The target is a RelE/ParE-family toxin of a type II toxin-antitoxin system, from an unclassified Endozoicomonas.

Target sequence: MQVIWEIRAEQDLVEYQDYIHQFNPEASIQVVDRIFARLDTLVDQPLTGKPGRIHGTREFAIPDLPWTLIYRMQEVNLIVVVLHHRRKKPFTE

Starting nanobody, with residues numbered sequentially along the chain: QVQLQESGGGLVQAGGSLRLSCAVSGITSSTYSMYWYRQAPGKQRELVAIIYFVGYTIYADSAKGRFTISRDNTKNTVYLQMDNLKPEDTAVYYCNAKYRGTSYWGQGTQVTVSS

Computed backbone of the complex, before any changes:
């Protein structure tokens, strides 16, 4: 299974990582490490996420972090479309 | 078993370039992330660059704009292109792969930048 990180999700990750980096560069790396560690487990069991609010997507809340991965399945690909922070407004597109 | 082999180090003049390689064997999936670290004599090991398995990259402030991390999944190899090298870049460079919760380390390659 291949993992694809769409432009919106990459922009989300850059924004969160840059924000944390301003205060603690080591913590910014640790947070990104934890996100990818959880994504690694999701690749093994891609139906672990619940059906998403956006049609055709699934949602996977990252344990112990305030982020949710919004993703879809397409053939043999897991496509991450949004990385949502719970204190932001609900994602729309 | 998982093995990482660094190559591409050497002696180079300040302002020059080197490309380091980290060849990975024992992992048949592309779902590992790769870290480059360096350690100069008498200093603590420091992060240089990361490429996560999806292609997202992070650079240490000292490397931004001069170094580029990349991967070739067909060769199962990760590269660190180092441009505009400075004497303070002199160090042993190590690659470190993180896969399924385990870290694997190479033995390091020496980079020496003369002024």
């Amino acid at each position: 299974m291949q993992v694809i990180w769409e432009i919106r999700a990459e922009q989300d990750l850059v924004e969160y990582q840059d924000y944390i980096h301003q205060f603690n560069p080591e913590a910014s790396i640790q947070v990104v490490d934890r996100i990818f560690a959880r994504l690694d487990t999701l690749v093994d069991q891609p139906l672990t996420g619940k059906p998403g609010r956006i049609h055709g997507t699934r949602e996977f809340a990252i344990p112990d972090l305030p982020w949710t991965l919004i993703y879809r399945m397409q053939e043999v690909n897991l496509i991450v479309v949004v990385l949502h922070h719970r204190r932001k407004k609900p994602f729309t597109e | 078993q998982v093995q990482l082999q660094e190559s591409g180090g050497g002696l180079v003049q300040a302002g020059g370039s080197l490309r380091l390689s980290c060849a990975v064997s024992g992992i048949t999936s592309s779902t590992y992330s790769m870290y480059w670290y360096r350690q100069a004599p008498g200093k603590q090991r420091e992060l240089v660059a990361i490429i996560y398995f999806v292609g997202y990259t992070i650079y240490a402030d000292s490397a931004k704009g001069r170094f580029t991390i990349s991967r070739d999944n067909t060769k199962n190899t990760v590269y660190l292109q180092m441009d505009n090298l400075k004497p303070e870049d002199t160090a042993v460079y190590y690659c470190n792969a993180k896969y399924r919760g385990t870290s694997y380390w190479g033995q390091g390659t020496q980079v020496t930048v003369s002024s």

Nothing here was measured in a laboratory: every structure, contact and effect on binding described below is a computed prediction.

Step 1 began from the starting nanobody as the parent sequence. The outcome of Val54Thr + Tyr56Asn was a large predicted loss of binding to the target. Both positions are in the binder's CDR2. In the parent sequence, Val54 lay against the target's Val3, Trp5 and Phe36, while Tyr56 covered the target's Leu13, Val14, Val32 and Phe36. Neither replacement could be placed reliably in the model. Both edits put a smaller or more polar side chain against a greasy surface, which probably suited it poorly, though the pair can't be separated. The parent sequence stayed as it was.

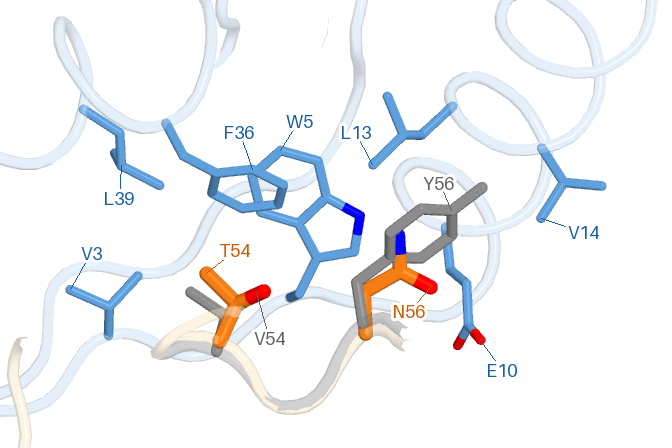
Val54Thr + Tyr56Asn laid onto the parent pose, with the old side chains in gray, the new ones in orange and target residues including Val3, Trp5, Leu13 and Phe36 in blue. Dashes in these pictures mark polar contacts in a single prediction; some don't hold up in repeat predictions, and the text doesn't count them.

In step 2, the Ser30Ala + Tyr52Leu variant was predicted to bind the target far worse. Ser30, in the binder's CDR1, had no lasting contact with the target to begin with. Tyr52, in CDR2, had plenty: it packed against the target's Val32, Asp33 and Phe36 and hydrogen-bonded to Asp33. Leucine is greasy but can't form a side-chain hydrogen bond, so losing the link to Asp33 may be part of the explanation. The model gave no trustworthy position for either new side chain, and the parent sequence was kept.

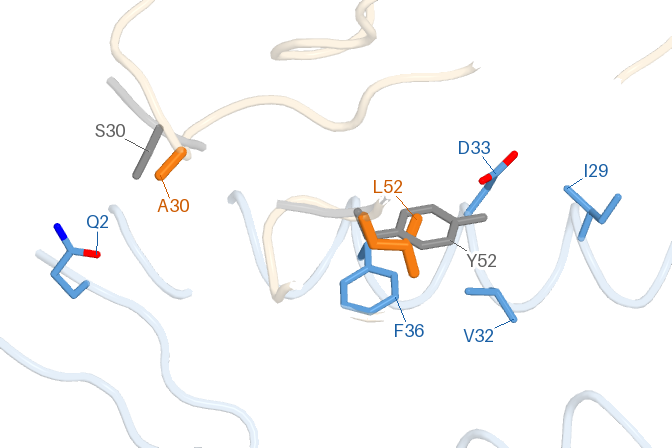
Ser30Ala + Tyr52Leu laid onto the parent pose, near the target's Ile29, Val32, Asp33 and Phe36.

For step 3, the Thr31Asn + Ile58His change seemed to hurt, with a large predicted drop in binding. Thr31, in the binder's CDR1, made no steady contact with the target. Ile58, at the far end of CDR2, rested on the target's Val32. Histidine is more polar than isoleucine, so it was probably a weaker partner for that valine. The new side chains had no dependable modelled placement, so the contacts can't say how much each edit contributed. Neither was carried forward.

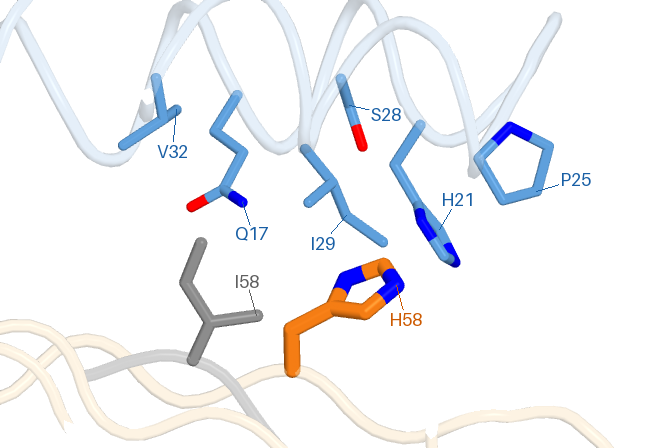
Ile58His in the binder, shown with the target's Gln17, His21, Ile29 and Val32.

The outcome of Phe53Trp + Tyr56Ile, in step 4, was a predicted loss of binding to the target. Phe53 sits in the binder's CDR2, where it packed against the target's Val3, Phe36, Leu39 and Asp40. Tyr56, in the same loop, covered Leu13, Val14, Val32 and Phe36. Isoleucine kept position 56 greasy but gave up the aromatic ring, and tryptophan made position 53 bulkier. Either could have cost binding, and with no reliable pose for the new side chains, the model doesn't settle which. The parent sequence was unchanged.

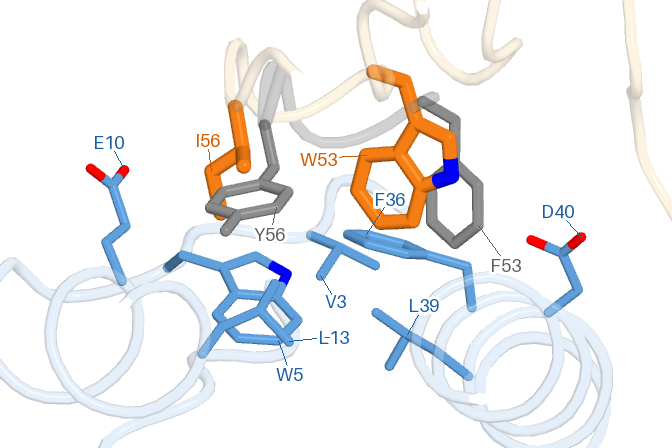
Phe53Trp + Tyr56Ile in the binder, shown with the target's Val3, Leu13, Phe36, Leu39 and Asp40.

In step 5, the Tyr56Glu + Arg100Glu variant was predicted to bind the target far worse. Tyr56 was again the CDR2 residue lying on the target's Leu13, Val14, Val32 and Phe36. Arg100, in the binder's CDR3, formed a salt bridge with the target's Asp44. Glutamate at position 100 reversed the charge facing that aspartate, so repulsion probably replaced attraction. At position 56, it set a negative charge against a largely greasy patch. Neither glutamate was placed with confidence, and the parent sequence stood.

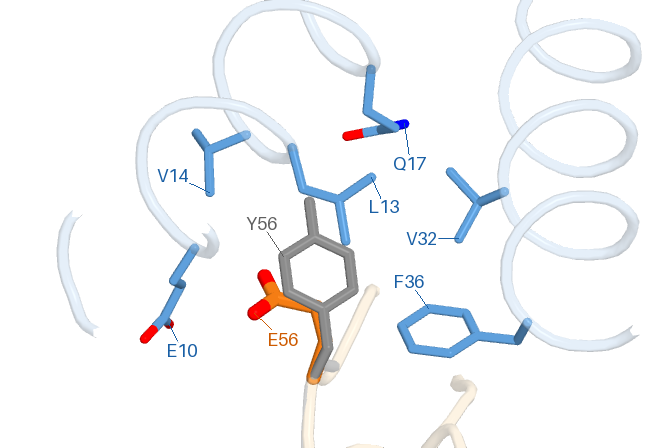
Tyr56Glu laid onto the parent pose, near the target's Glu10, Leu13, Val14, Val32 and Phe36.

For step 6, the Thr31Phe + Val54Ile change seemed to do nothing of note to predicted binding. Phe31, in the binder's CDR1, picked up contacts with the target's Met1 and Val43, where Thr31 had none. In CDR2, Ile54 kept all three of Val54's partners: the target's Val3, Trp5 and Phe36. Meanwhile, the binder's Phe53 lost its contact with Asp40. The new greasy contacts may have been offset by that loss, but this is only a guess. The variant was not adopted.

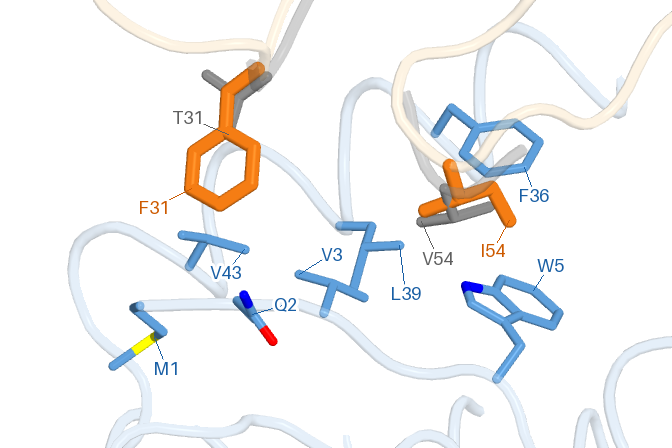
Thr31Phe + Val54Ile in the binder, shown with the target's Met1, Val3, Trp5, Phe36 and Val43.

The outcome of Tyr35Arg + Tyr56Asp, in step 7, was a predicted loss of binding to the target. Tyr35, in the binder's CDR1, hydrogen-bonded to the target's Asp33, while Tyr56 lay across the greasy patch around Leu13 and Phe36. Arginine's positive charge might have been expected to suit Asp33, but the model showed no secure pose for it. Aspartate at position 56 was small and charged, a likely mismatch for the surface there. The two effects remain tangled, and neither edit was kept.

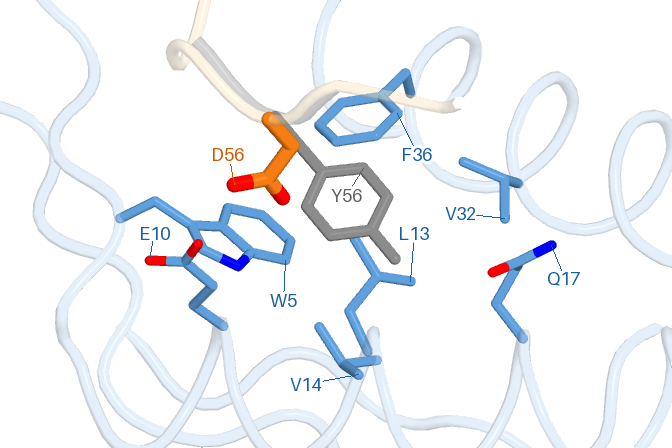
Tyr56Asp laid onto the parent pose, near the target's Leu13, Val14, Val32 and Phe36.

In step 8, the Thr31Arg + Phe53Tyr variant was predicted to bind the target far better. Thr31 had been idle in the binder's CDR1. Arg31 formed salt bridges with the target's Asp40 and Asp44, hydrogen-bonded to the backbone of Asp40 and packed against Val43. In CDR2, Tyr53 kept only the contact with Val3, losing those with Phe36, Leu39 and Asp40. The gain therefore probably owes much to Arg31's positive charge beside two aspartates, though the edits were not tested apart. Both were carried forward in the new parent sequence.

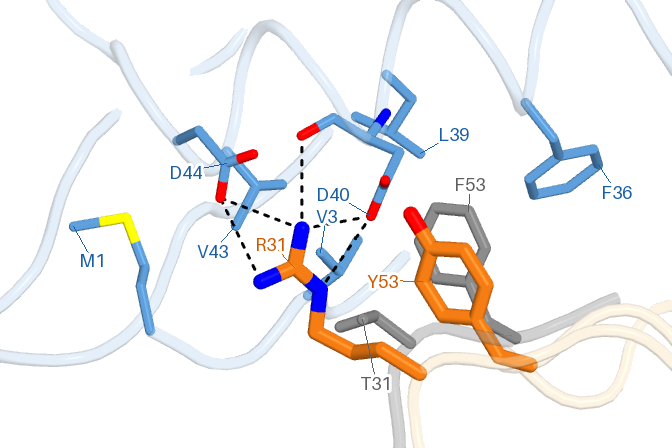
Thr31Arg + Phe53Tyr in the binder, shown with the target's Val3, Phe36, Asp40, Val43 and Asp44.

For step 9, the Ile50Pro + Tyr56Val change seemed to hurt, and the predicted loss was large. Ile50, near the start of the binder's CDR2, made slight contact with the target's Ile29. Tyr56 still held its place over Leu13, Val14, Val32 and Phe36. Valine is greasy but much smaller than tyrosine and has no ring, so it probably covered less of that patch. Proline restricts the backbone and may have disturbed the loop as well. No firm pose emerged for either, and the parent sequence from step 8 was retained.

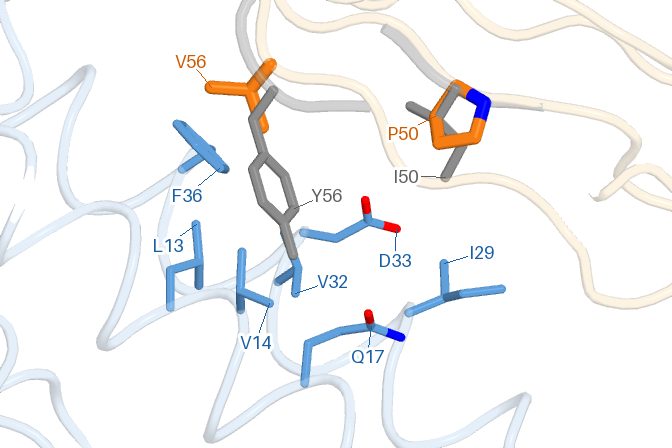
Ile50Pro + Tyr56Val laid onto the parent pose, near the target's Leu13, Val14, Ile29, Val32 and Phe36.

The outcome of Tyr52Gly + Tyr56Gln, in step 10, was a large predicted loss of binding to the target. Both edits removed aromatic rings from the binder's CDR2. Tyr52 had packed against the target's Val32, Asp33 and Phe36 and hydrogen-bonded to Asp33; Tyr56 had covered Leu13, Val14, Val32 and Phe36. Glycine has no side chain to replace those contacts, and glutamine is polar where the surface is mostly greasy. Those differences plausibly explain the drop, although the new residues were not modelled securely. The parent sequence held.

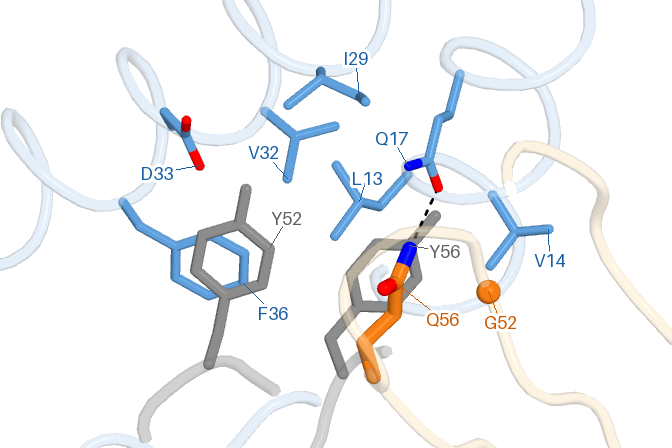
Tyr52Gly + Tyr56Gln in the binder, shown with the target's Leu13, Val14, Val32, Asp33 and Phe36.

In step 11, the Tyr35Gln + Ile58Leu variant was predicted to bind the target worse. Here the contacts were clearer. Leu58, in the binder's CDR2, kept all of Ile58's partners, the target's Gln17, Ile29 and Val32. Gln35, in CDR1, lost Tyr35's hydrogen bond and packing with Asp33. Arg31 also lost its hydrogen bond to the backbone of Asp40. Losing the aromatic tyrosine is thus the likelier source of the decline, but Leu58 can't be cleared entirely. Neither edit was carried forward.

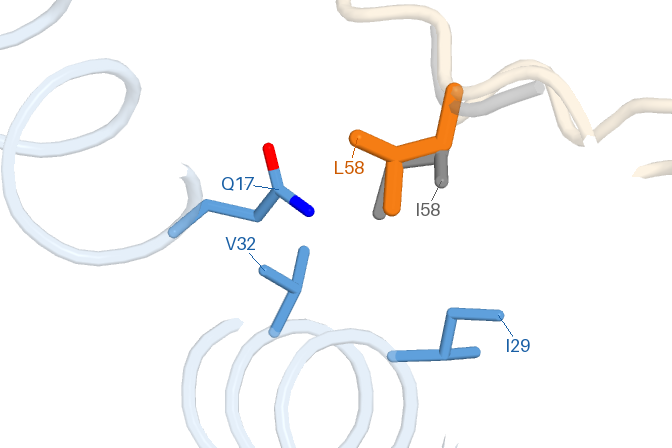
Ile58Leu in the binder, shown with the target's Gln17, Ile29 and Val32.

For step 12, the Val54Leu + Ile58Leu change seemed to hurt, with a large predicted loss. In the binder's CDR2, Val54 touched the target's Val3, Trp5 and Phe36, while Ile58 touched Gln17, Ile29 and Val32. Both leucines were greasy, so polarity doesn't explain the result. Leucine is larger than valine and may have fitted badly at position 54, but the model placed neither new side chain convincingly. The parent sequence remained in use.

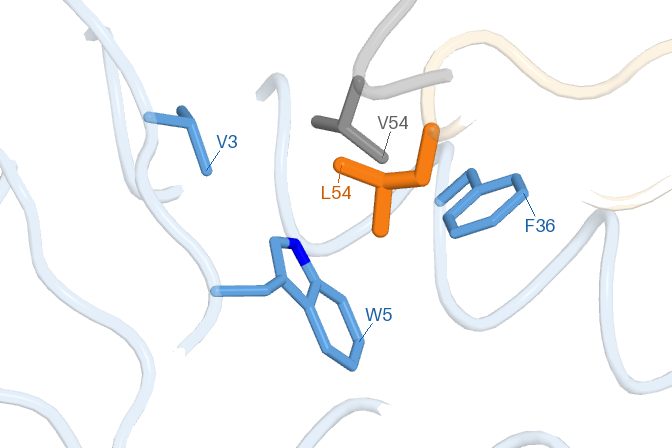
Val54Leu in the binder, shown with the target's Val3, Trp5 and Phe36.

The outcome of Tyr35His + Tyr52Trp, in step 13, was a predicted loss of binding to the target. Trp52, in the binder's CDR2, preserved Tyr52's packing on Val32, Asp33 and Phe36 as well as the hydrogen bond to Asp33. His35, in CDR1, was left with only faint contact with Ile29 and Asp33. Elsewhere, the binder's Ile58 let go of Ile29 and Val32, and Arg31 exchanged its hydrogen bond to Asp40's backbone for packing on that residue. The smaller His35 may have weakened the area, but the pair was not separated. The parent sequence was kept.

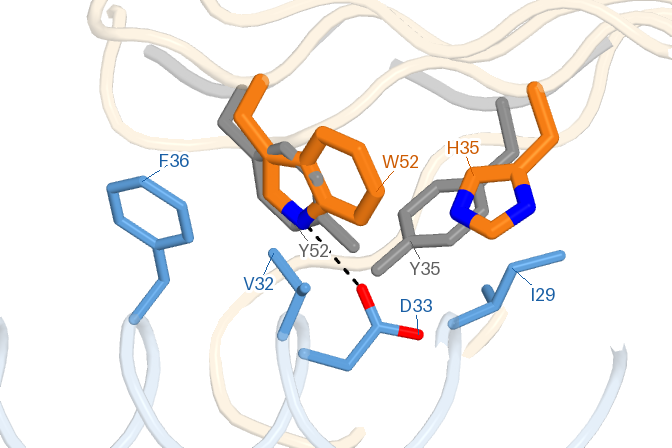
Tyr35His + Tyr52Trp in the binder, shown with the target's Ile29, Val32, Asp33 and Phe36.

In step 14, the Tyr56Phe + Tyr99Arg variant was predicted to bind the target better. Phe56 kept every contact Tyr56 had made in CDR2, with the target's Leu13, Val14, Val32 and Phe36. In the binder's CDR3, Tyr99 had made no steady contact, whereas Arg99 formed a salt bridge with Asp40. Arg100 now reached Asp40 too, and Tyr53 hydrogen-bonded to the backbone of Phe36. Extra positive charge near Asp40 probably helped, though Phe56 may have shared in the gain. Both edits joined the parent sequence.

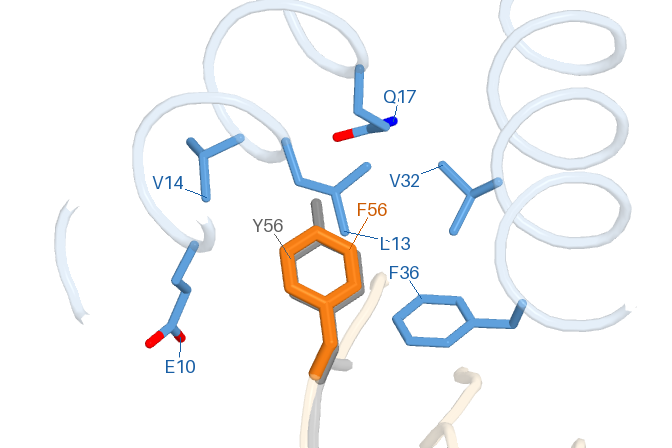
Tyr56Phe in the binder, shown with the target's Glu10, Leu13, Val14, Val32 and Phe36.

For step 15, the Phe56Leu + Arg100Leu change seemed to hurt, again with a large predicted loss. Phe56 had been lying on the target's Leu13, Val14, Val32 and Phe36, and Arg100 had formed salt bridges with Asp40 and Asp44. Leucine at position 100 carries no charge, so it couldn't maintain those bridges. At position 56, it was greasy but not aromatic. Either change may have been costly, and neither leucine had a dependable pose. The parent sequence from step 14 was retained.

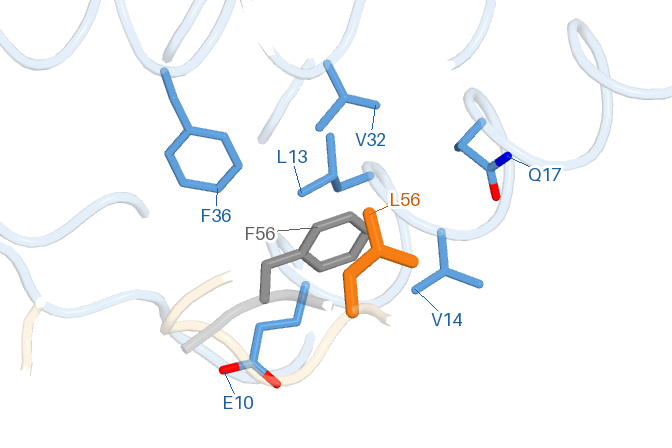
Phe56Leu in the binder, shown with the target's Leu13, Val14, Gln17, Val32 and Phe36.

The outcome of Met34Val + Tyr53Phe, in step 16, was a predicted gain in binding to the target. Position 34, in the binder's CDR1, had no steady target contact before or after. In CDR2, Tyr53 had packed on Phe36 and Asp40 and hydrogen-bonded to their backbones. Phe53 gave up those hydrogen bonds but packed on Val3, Phe36, Leu39 and Asp40. Arg100 gained a hydrogen bond to Asp40's backbone, while Val54 lost its contact with Val3. The broader greasy contact of Phe53 may account for the gain, but Val34 could have contributed indirectly. Both edits were kept.

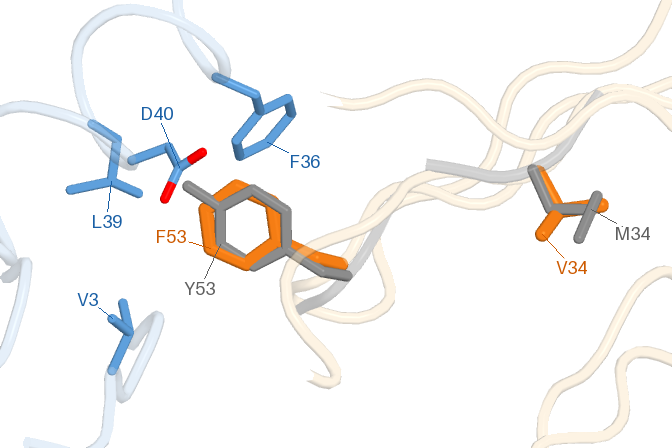
Met34Val + Tyr53Phe in the binder, shown with the target's Val3, Phe36, Leu39 and Asp40.

That variant was the best of the run, with predicted binding far better than the starting nanobody's. It differs from the start by Thr31Arg, Met34Val, Tyr56Phe and Tyr99Arg; position 53 went to tyrosine and back to phenylalanine.

Final nanobody: QVQLQESGGGLVQAGGSLRLSCAVSGITSSRYSVYWYRQAPGKQRELVAIIYFVGFTIYADSAKGRFTISRDNTKNTVYLQMDNLKPEDTAVYYCNAKRRGTSYWGQGTQVTVSS

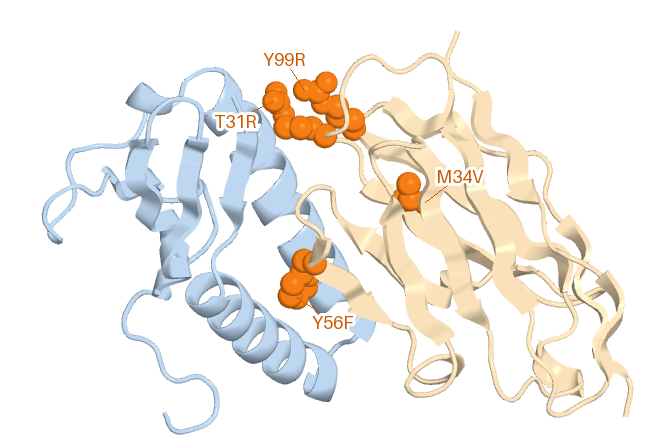
The whole final complex, with the target in pale blue, the binder in pale orange and the side chains that differ from the start as orange spheres.

Taken together, the predictions favor a binder with two kinds of contact. The first is a greasy, largely aromatic CDR2 surface. Position 56 should carry a ring: tyrosine and phenylalanine both covered the target's Leu13, Val14, Val32 and Phe36, while every polar, charged or smaller greasy replacement appeared in a losing pair. Position 53 suits phenylalanine, facing Val3, Phe36 and Leu39; tyrosine was workable, and tryptophan appeared only in a losing pair. Position 54 wants a compact greasy residue, valine or perhaps isoleucine, and position 58 is best left as isoleucine. Tyrosine is the safest choice at positions 35 and 52, where it meets Asp33.

The second is positive charge facing the target's Asp40 and Asp44. Arginines at binder positions 31, 99 and 100 all form salt bridges there in the final model, and removing or reversing the charge at position 100 accompanied large predicted losses. What to avoid, then, is negative charge near those aspartates, polar or charged side chains over the greasy patch, and the loss of CDR2's aromatic rings. Since every step changed two residues at once, these are well-supported leanings within the predictions, not proof of what any single residue does.